# Substitutions in a minibinder against a PqqD family protein

The target is a PqqD family protein from Marinilabiliaceae.

Target sequence: MEQKKIFYRLNSDKFVTRQMGSEMVMVPLSNNVADMTSVLTLNEVGGDILKAFVEAATVDEVIAKLLKSYDVDEPTLKLDVEEFIEKAMARGVIDKVSI

Starting binder sequence: SRFGLGAFKDLIEELVERGFPNYLEIFEEFLRRNRGELEAARRAYEAGRVEEYVDRFVALLKKFAEFAAQQ

Backbone model:
Amino acid sequence: MEQKKIFYRLNSDKFVTRQMGSEMVMVPLSNNVADMTSVLTLNEVGGDILKAFVEAATVDEVIAKLLKSYDVDEPTLKLDVEEFIEKAMARGVIDKVSI
Amino acid sequence: SRFGLGAFKDLIEELVERGFPNYLEIFEEFLRRNRGELEAARRAYEAGRVEEYVDRFVALLKKFAEFAAQQ
């Protein structure tokens, strides 16, 4: 049985992103209410992980890109990316995609 | 978390739960003072003016941070 690759992608039809200092601000479009409390934020690392998923990508592809930019060991980065995906999917920020 | 993902609502609720109830009062006073600008953002959203809506929302977030720091 061939091993299936899992792709993830930013849900860009539900959020608009803006850089605000060192943080990224995500304004949801799906709430239909101008409600300040529905805004999401990411720090610089979280913003870089999110940017790597602007186009559909696997976890391994994103780790490979980020290892070129960060002085961090691969196991630590993998845990961070996997935790990011779990939490981002729970908030509708990232979805699995079929390719 | 190392990536800092959070909702603005969660921050306010966390501060109130930690025993700083004045943040809810500060937030509600900010909303009262800025009702017109909040309505302008809502009108932009309802009209489909997405970039204006987002710009107004971000401006309000910056203004709230400044207001809260002064309290």
């Amino acid at each position: 049985m061939e091993q299936k690759k899992i792709f993830y992608r930013l849900n860009s039809d539900k959020f608009v992103t803006r850089q605000m200092g060192s943080e990224m601000v995500m304004v949801p479009l799906s709430n239909n209410v101008a409600d300040m409390t529905s805004v999401l934020t990411l720090n610089e690392v979280g913003g870089d992980i999110l940017k790597a998923f602007v186009e559909a990508a696997t976890v391994d592809e994103v780790i490979a890109k980020l290892l070129k930019s960060y002085d961090v060991d691969e196991p630590t980065l993998k845990l961070d990316v996997e935790e990011f995906i779990e939490k981002a999917m729970a908030r509708g920020v990232i979805d699995k995609v079929s390719i | 978390s190392r990536f800092g993902l959070g909702a603005f609502k969660d921050l306010i609720e966390e501060l109130v739960e930690r025993g700083f109830p004045n943040y809810l009062e500060i937030f509600e006073e900010f909303l009262r003072r800025n009702r017109g600008e909040l309505e302008a953002a809502r009108r932009a959203y309802e009209a489909g003016r997405v970039e204006e809506y987002v710009d107004r929302f971000v401006a309000l977030l910056k203004k709230f941070a400044e207001f809260a720091a002064q309290q």

All structures and outcomes here are computed predictions, and none is measured.

## 1. Y45Q

In helix 2 of the starting binder, the first lead, Y45 rests against target L29. The predicted interaction between the target and the Y45Q variant suffers greatly. The variant cannot be placed reliably, but a polar glutamine plausibly covers leucine less well than an aromatic ring does.

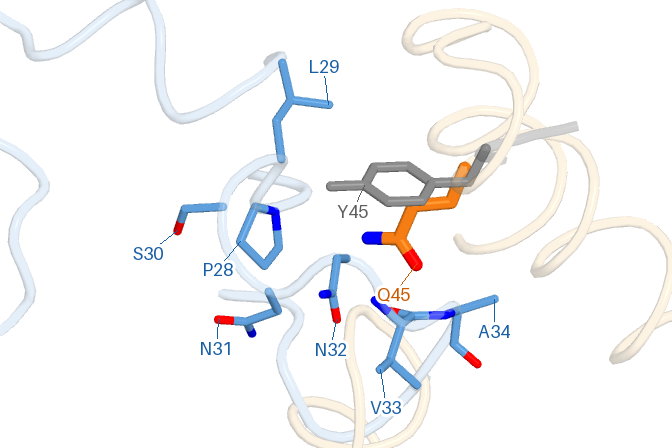
Y45Q overlaid on the earlier pose near target L29 and V33, with the old side chain gray, the new one orange and target residues blue. Each close-up shows one of several predicted models, with close polar atoms joined by dashes; only those that persist from model to model count as bonds in the text.

## 2. G4H and Y53V

Binder loop residue G4 grazes target T41, L42 and N43, while Y53 in helix 3 lies against target V27 and L29. The variant's predicted affinity is roughly maintained, and neither mutation is kept. H4 hydrogen-bonds to target T41 and N43, but binder F3 loses its backbone bond to the latter, and V53 makes little contact. Gains in the loop may offset the lost packing.

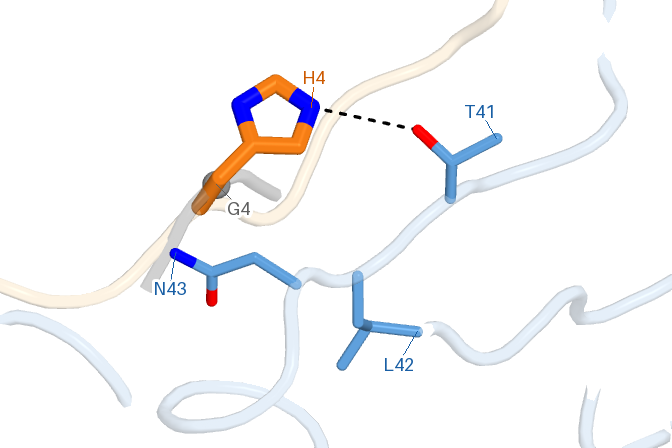
G4H beside target T41, L42 and N43.

## 3. F3I and L61W

Binder loop residue F3 shares a backbone hydrogen bond with target N43 and contacts E83, F84 and K87. L61 in helix 3 meets target M36 and V39. Introducing F3I and L61W is expected to lower binding, so the current lead stands. No dependable pose emerges, and either the missing ring at position 3 or crowding at 61 could be responsible.

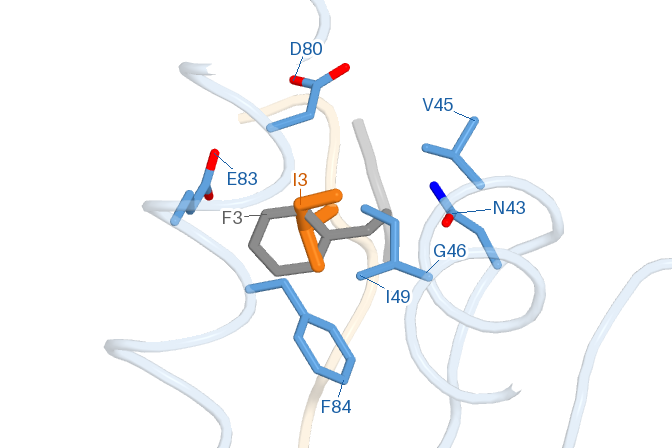
F3I near target N43, E83 and F84.

## 4. Y53I

This trial changes only binder Y53, which covers target V27 and L29. The variant is predicted to be a poorer binder than the current lead and is set aside. Its contacts are uncertain, but a short, branched side chain may lack tyrosine's reach. That would fit with G4H compensating for valine in trial 2.

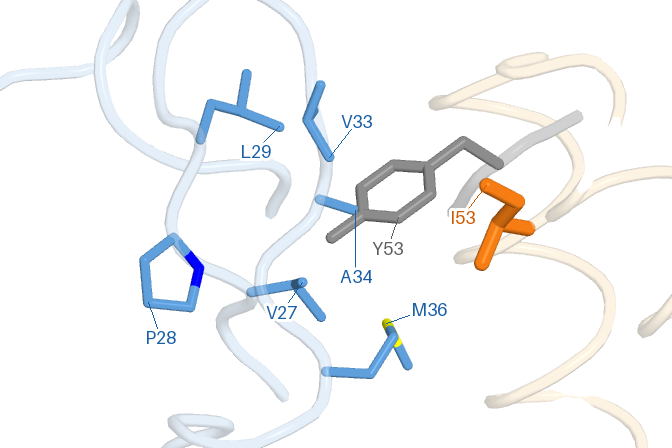
Y53I near target V27, L29 and V33.

## 5. K9F and D55M

Binder loop residue K9 touches target T37 and bonds to its backbone, and D55 in helix 3 forms a salt bridge with target R18. The pair of mutations impairs predicted binding and is dropped. The pose is unresolved. Methionine cannot retain the salt bridge, though the bulky phenylalanine may also contribute.

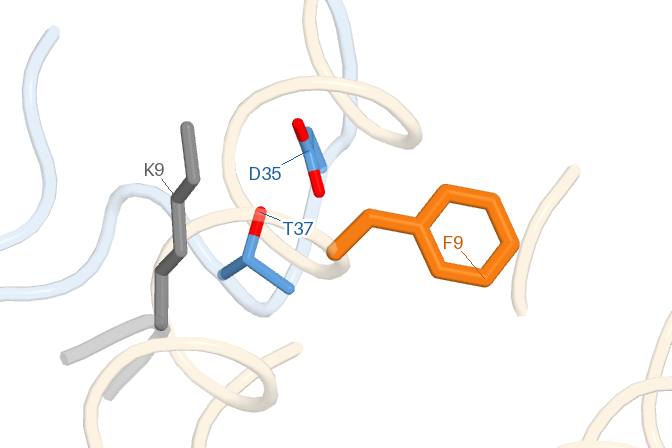
K9F overlaid on the earlier pose beside target D35 and T37.

## 6. F3M and Y45V

Binder F3 lies along the target helix bearing F84, and binder Y45 covers target L29. Per the model, these mutations probably lower affinity sharply, and neither is kept. No trustworthy pose results. As in trial 1, losing the ring at position 45 may be costly, although F3M could share the blame.

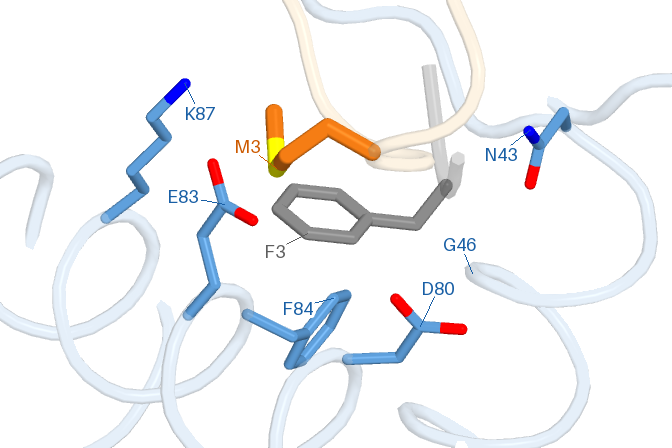
F3M near target E83, F84 and K87.

## 7. R42Y

R42 in binder helix 2 only brushes target A34. The modelled interaction suffers with R42Y, leaving the current lead in place. The variant has no reliable pose, and the faint original contact does not explain the loss.

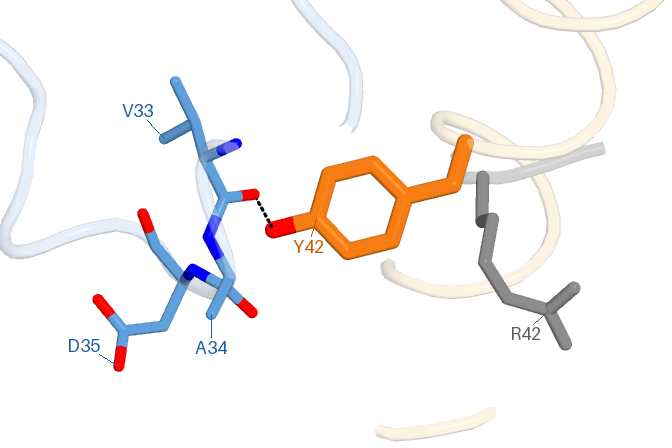
R42Y beside target V33, A34 and D35.

## 8. L61S

Binder L61 sits against the hydrophobic target residues M36 and V39. The L61S variant's computed affinity decreases, and it is discarded. Its placement is uncertain, but serine is probably too small and polar to cover this patch.

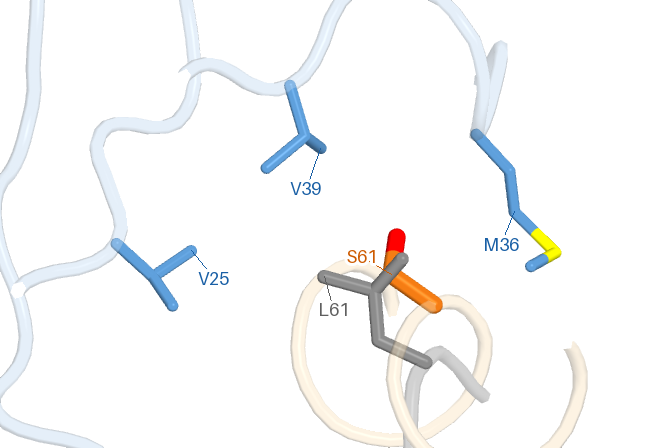
L61S overlaid on the earlier pose near target V25, M36 and V39.

## 9. F57M

F57 in binder helix 3 contacts target V27, A34, D35, M36 and V39. Introducing F57M is predicted to raise binding greatly, and the variant becomes the current lead.

M57 retains these partners except V39. Binder R42 now touches target A34 and hydrogen-bonds to the backbone of V33, while binder Y53 leaves target L29 and bonds to the backbone of A34. The slimmer, more flexible methionine may let its neighbors settle against this target loop.

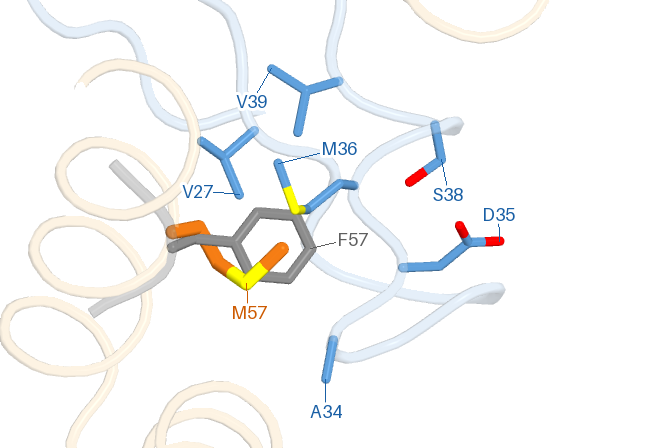
F57M among target V27, A34, D35, M36 and V39.

## 10. F3Y and Y53W

Binder F3 bonds to target N43 and contacts E83 and F84. Binder Y53 meets target V27 and V33 and bonds to the A34 backbone. The variant is modelled as a far poorer binder than the current lead and is not kept. It cannot be placed with confidence. Either enlarged side chain might crowd its site, and tryptophan lacks tyrosine's hydrogen-bonding hydroxyl.

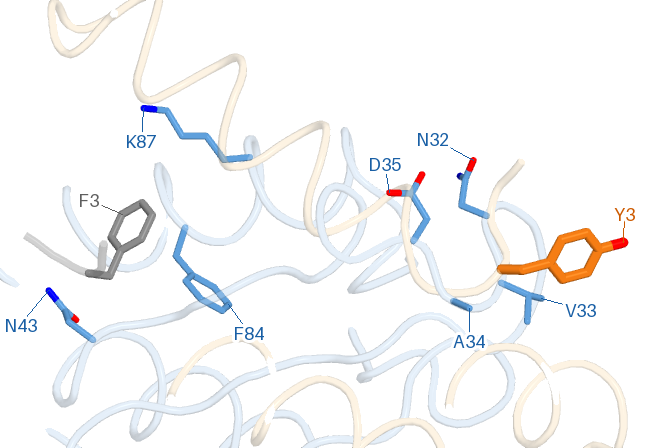
F3Y overlaid on the earlier pose, with target N43, F84 and K87.

## 11. R2E

Binder loop residue R2 forms a salt bridge with target D80 and a backbone hydrogen bond to N43. R2E severely impairs predicted binding, so the current lead stays. No dependable contacts are available, but reversing the charge probably turns attraction to target D80 into repulsion.

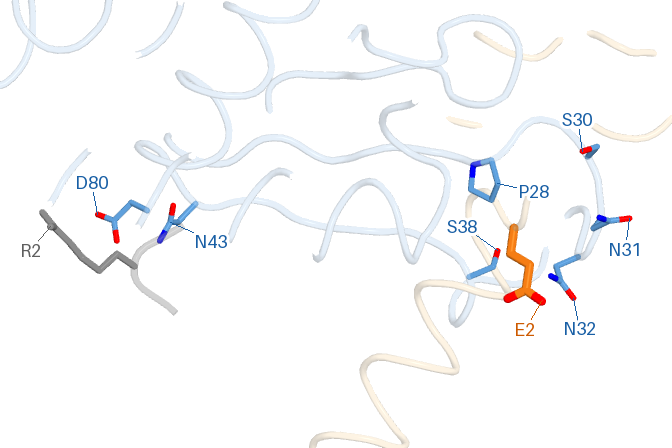
R2E overlaid on the earlier pose, with target N43 and D80.

## 12. F8I and D10N

In the binder loop, F8 contacts target M36 and T37 and pairs with the V39 backbone, while D10 forms a salt bridge with target R91. Per the model, these mutations probably boost affinity, and both join F57M in the current lead.

The pose shifts. I8 nestles among target L40, L42, F84, K87 and A88, and N10 bonds to the backbone of target T37. Binder F3 gives up its backbone pairing with target N43 and reaches V45, Y70 and V72. Better hydrophobic burial may explain the gain, though neither mutation is tested alone.

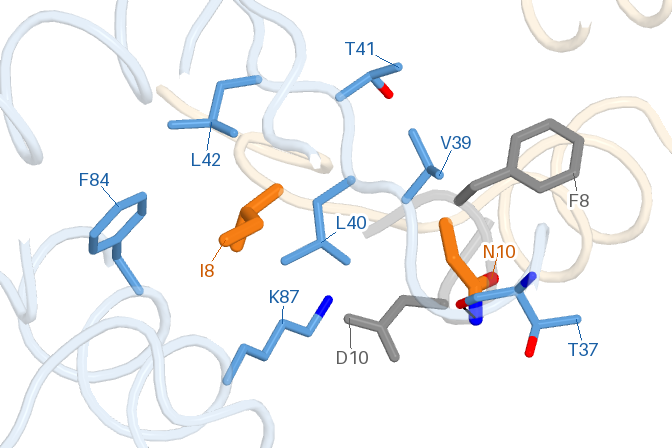
F8I and D10N near target T37, L40, L42 and F84, with the old binder overlaid on the new pose.

## 13. E13R

E13 in binder helix 1 now forms a salt bridge with target R91. The predicted interaction suffers with E13R, which is dropped. R13 merely skims target T37, and binder I12 gains contact with target M36 and T37. The lost charge pair probably outweighs that packing.

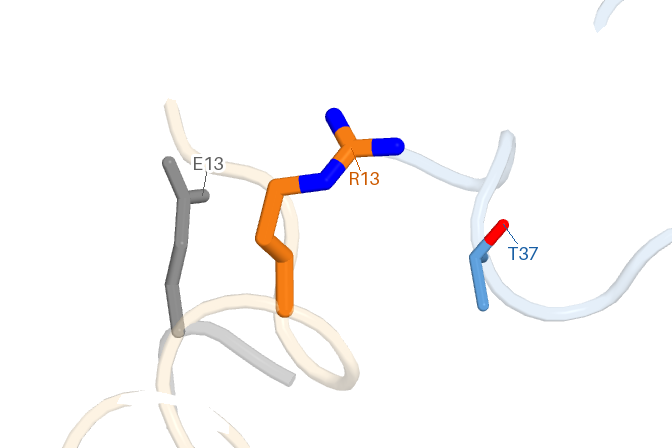
E13R near target T37, with the old binder overlaid on the new pose.

## 14. L11K and F27D

Binder L11 in helix 1 touches target M36, and F27 in helix 2 covers target M36 and T37. The variant's predicted affinity decreases steeply, and the current lead is retained. The pose shifts, and neither new residue holds a stable contact. Charged side chains likely make a poor enclosure for methionine, though their effects cannot be separated.

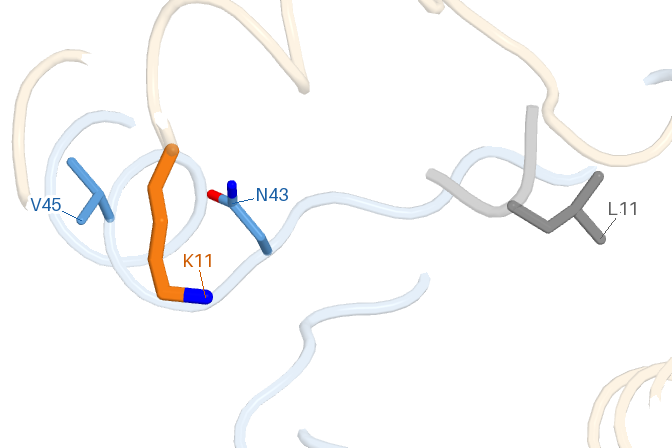
L11K with target N43 and V45, the old binder overlaid on the new pose.

## 15. I8Y and D55N

Binder I8 occupies the site around target L40, L42 and F84, and binder D55 pairs with target R18. Introducing I8Y and D55N is expected to lower binding greatly, so neither is adopted. Y8 lies by target M36 and V39, much as F8 did, and N55 scarcely reaches target R18. Both the vacated site and the lost salt bridge may matter.

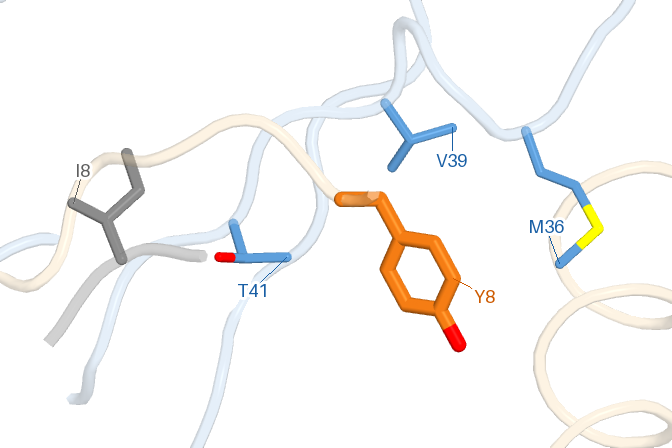
I8Y near target M36, V39 and T41, with the old binder overlaid on the new pose.

## 16. L5A and L11P

Binder loop residue L5 hardly contacts target N43, while L11 in helix 1 rests on target M36. The variant is predicted to bind better than the current lead and replaces it.

A5 touches target E83 and makes backbone hydrogen bonds to E83 and K87. P11 still meets target M36, and binder A7 gains contact with target F84. Alanine may let the loop approach more closely, and proline may steady the start of helix 1, but the credit cannot be divided.

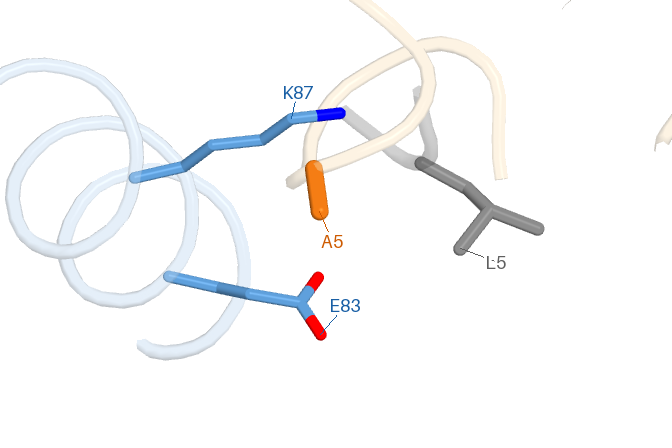
L5A beside target E83 and K87, with the old binder overlaid on the new pose.

## 17. G4D and F27L

Binder loop residue G4 lightly touches target D80, E83 and F84, and binder F27 covers target M36 and T37. Together the mutations impair predicted binding and are not kept. D4 only grazes target N43, L27 only grazes target T37, and binder A5 loses its bond to target E83. The acidic target helix may repel aspartate, and leucine may lack phenylalanine's reach.

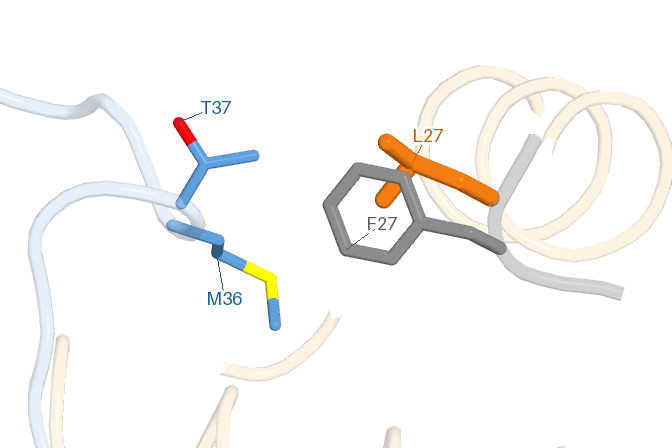
F27L beside target M36 and T37.

## What the predictions favor

The best design carries L5A, F8I, D10N, L11P and F57M. Its interface is modelled confidently, and it is predicted to bind far better than the start.

Final sequence: SRFGAGAIKNPIEELVERGFPNYLEIFEEFLRRNRGELEAARRAYEAGRVEEYVDRMVALLKKFAEFAAQQ

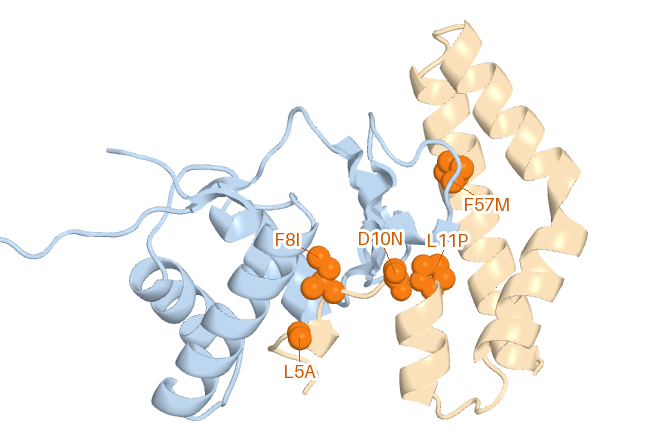
The final complex, with the target pale blue, the binder pale orange and side chains that differ from the start as orange spheres.

The predictions favor a close-fitting binder loop, with F3 against target V45, Y70 and V72, a small residue at position 5, and an aliphatic rather than aromatic residue at 8 against target L40, L42 and F84. These preferences all come from paired mutations and remain tentative.

Target M36 appears to want a nonpolar enclosure, supplied by binder P11, F27, F30, L31, L38 and L60. Nearby, the favored binder has a flexible methionine at 57 and a hydrophobic leucine at 61, with R42, Y45 and Y53 hydrogen-bonding to the target's loop backbone.

The predictions also favor a positive charge at binder position 2 and a negative one at 13, opposite target K87 and R91. They disfavor reversing those charges, placing charged residues around target M36, and trading binder Y45, Y53 or L61 for smaller side chains.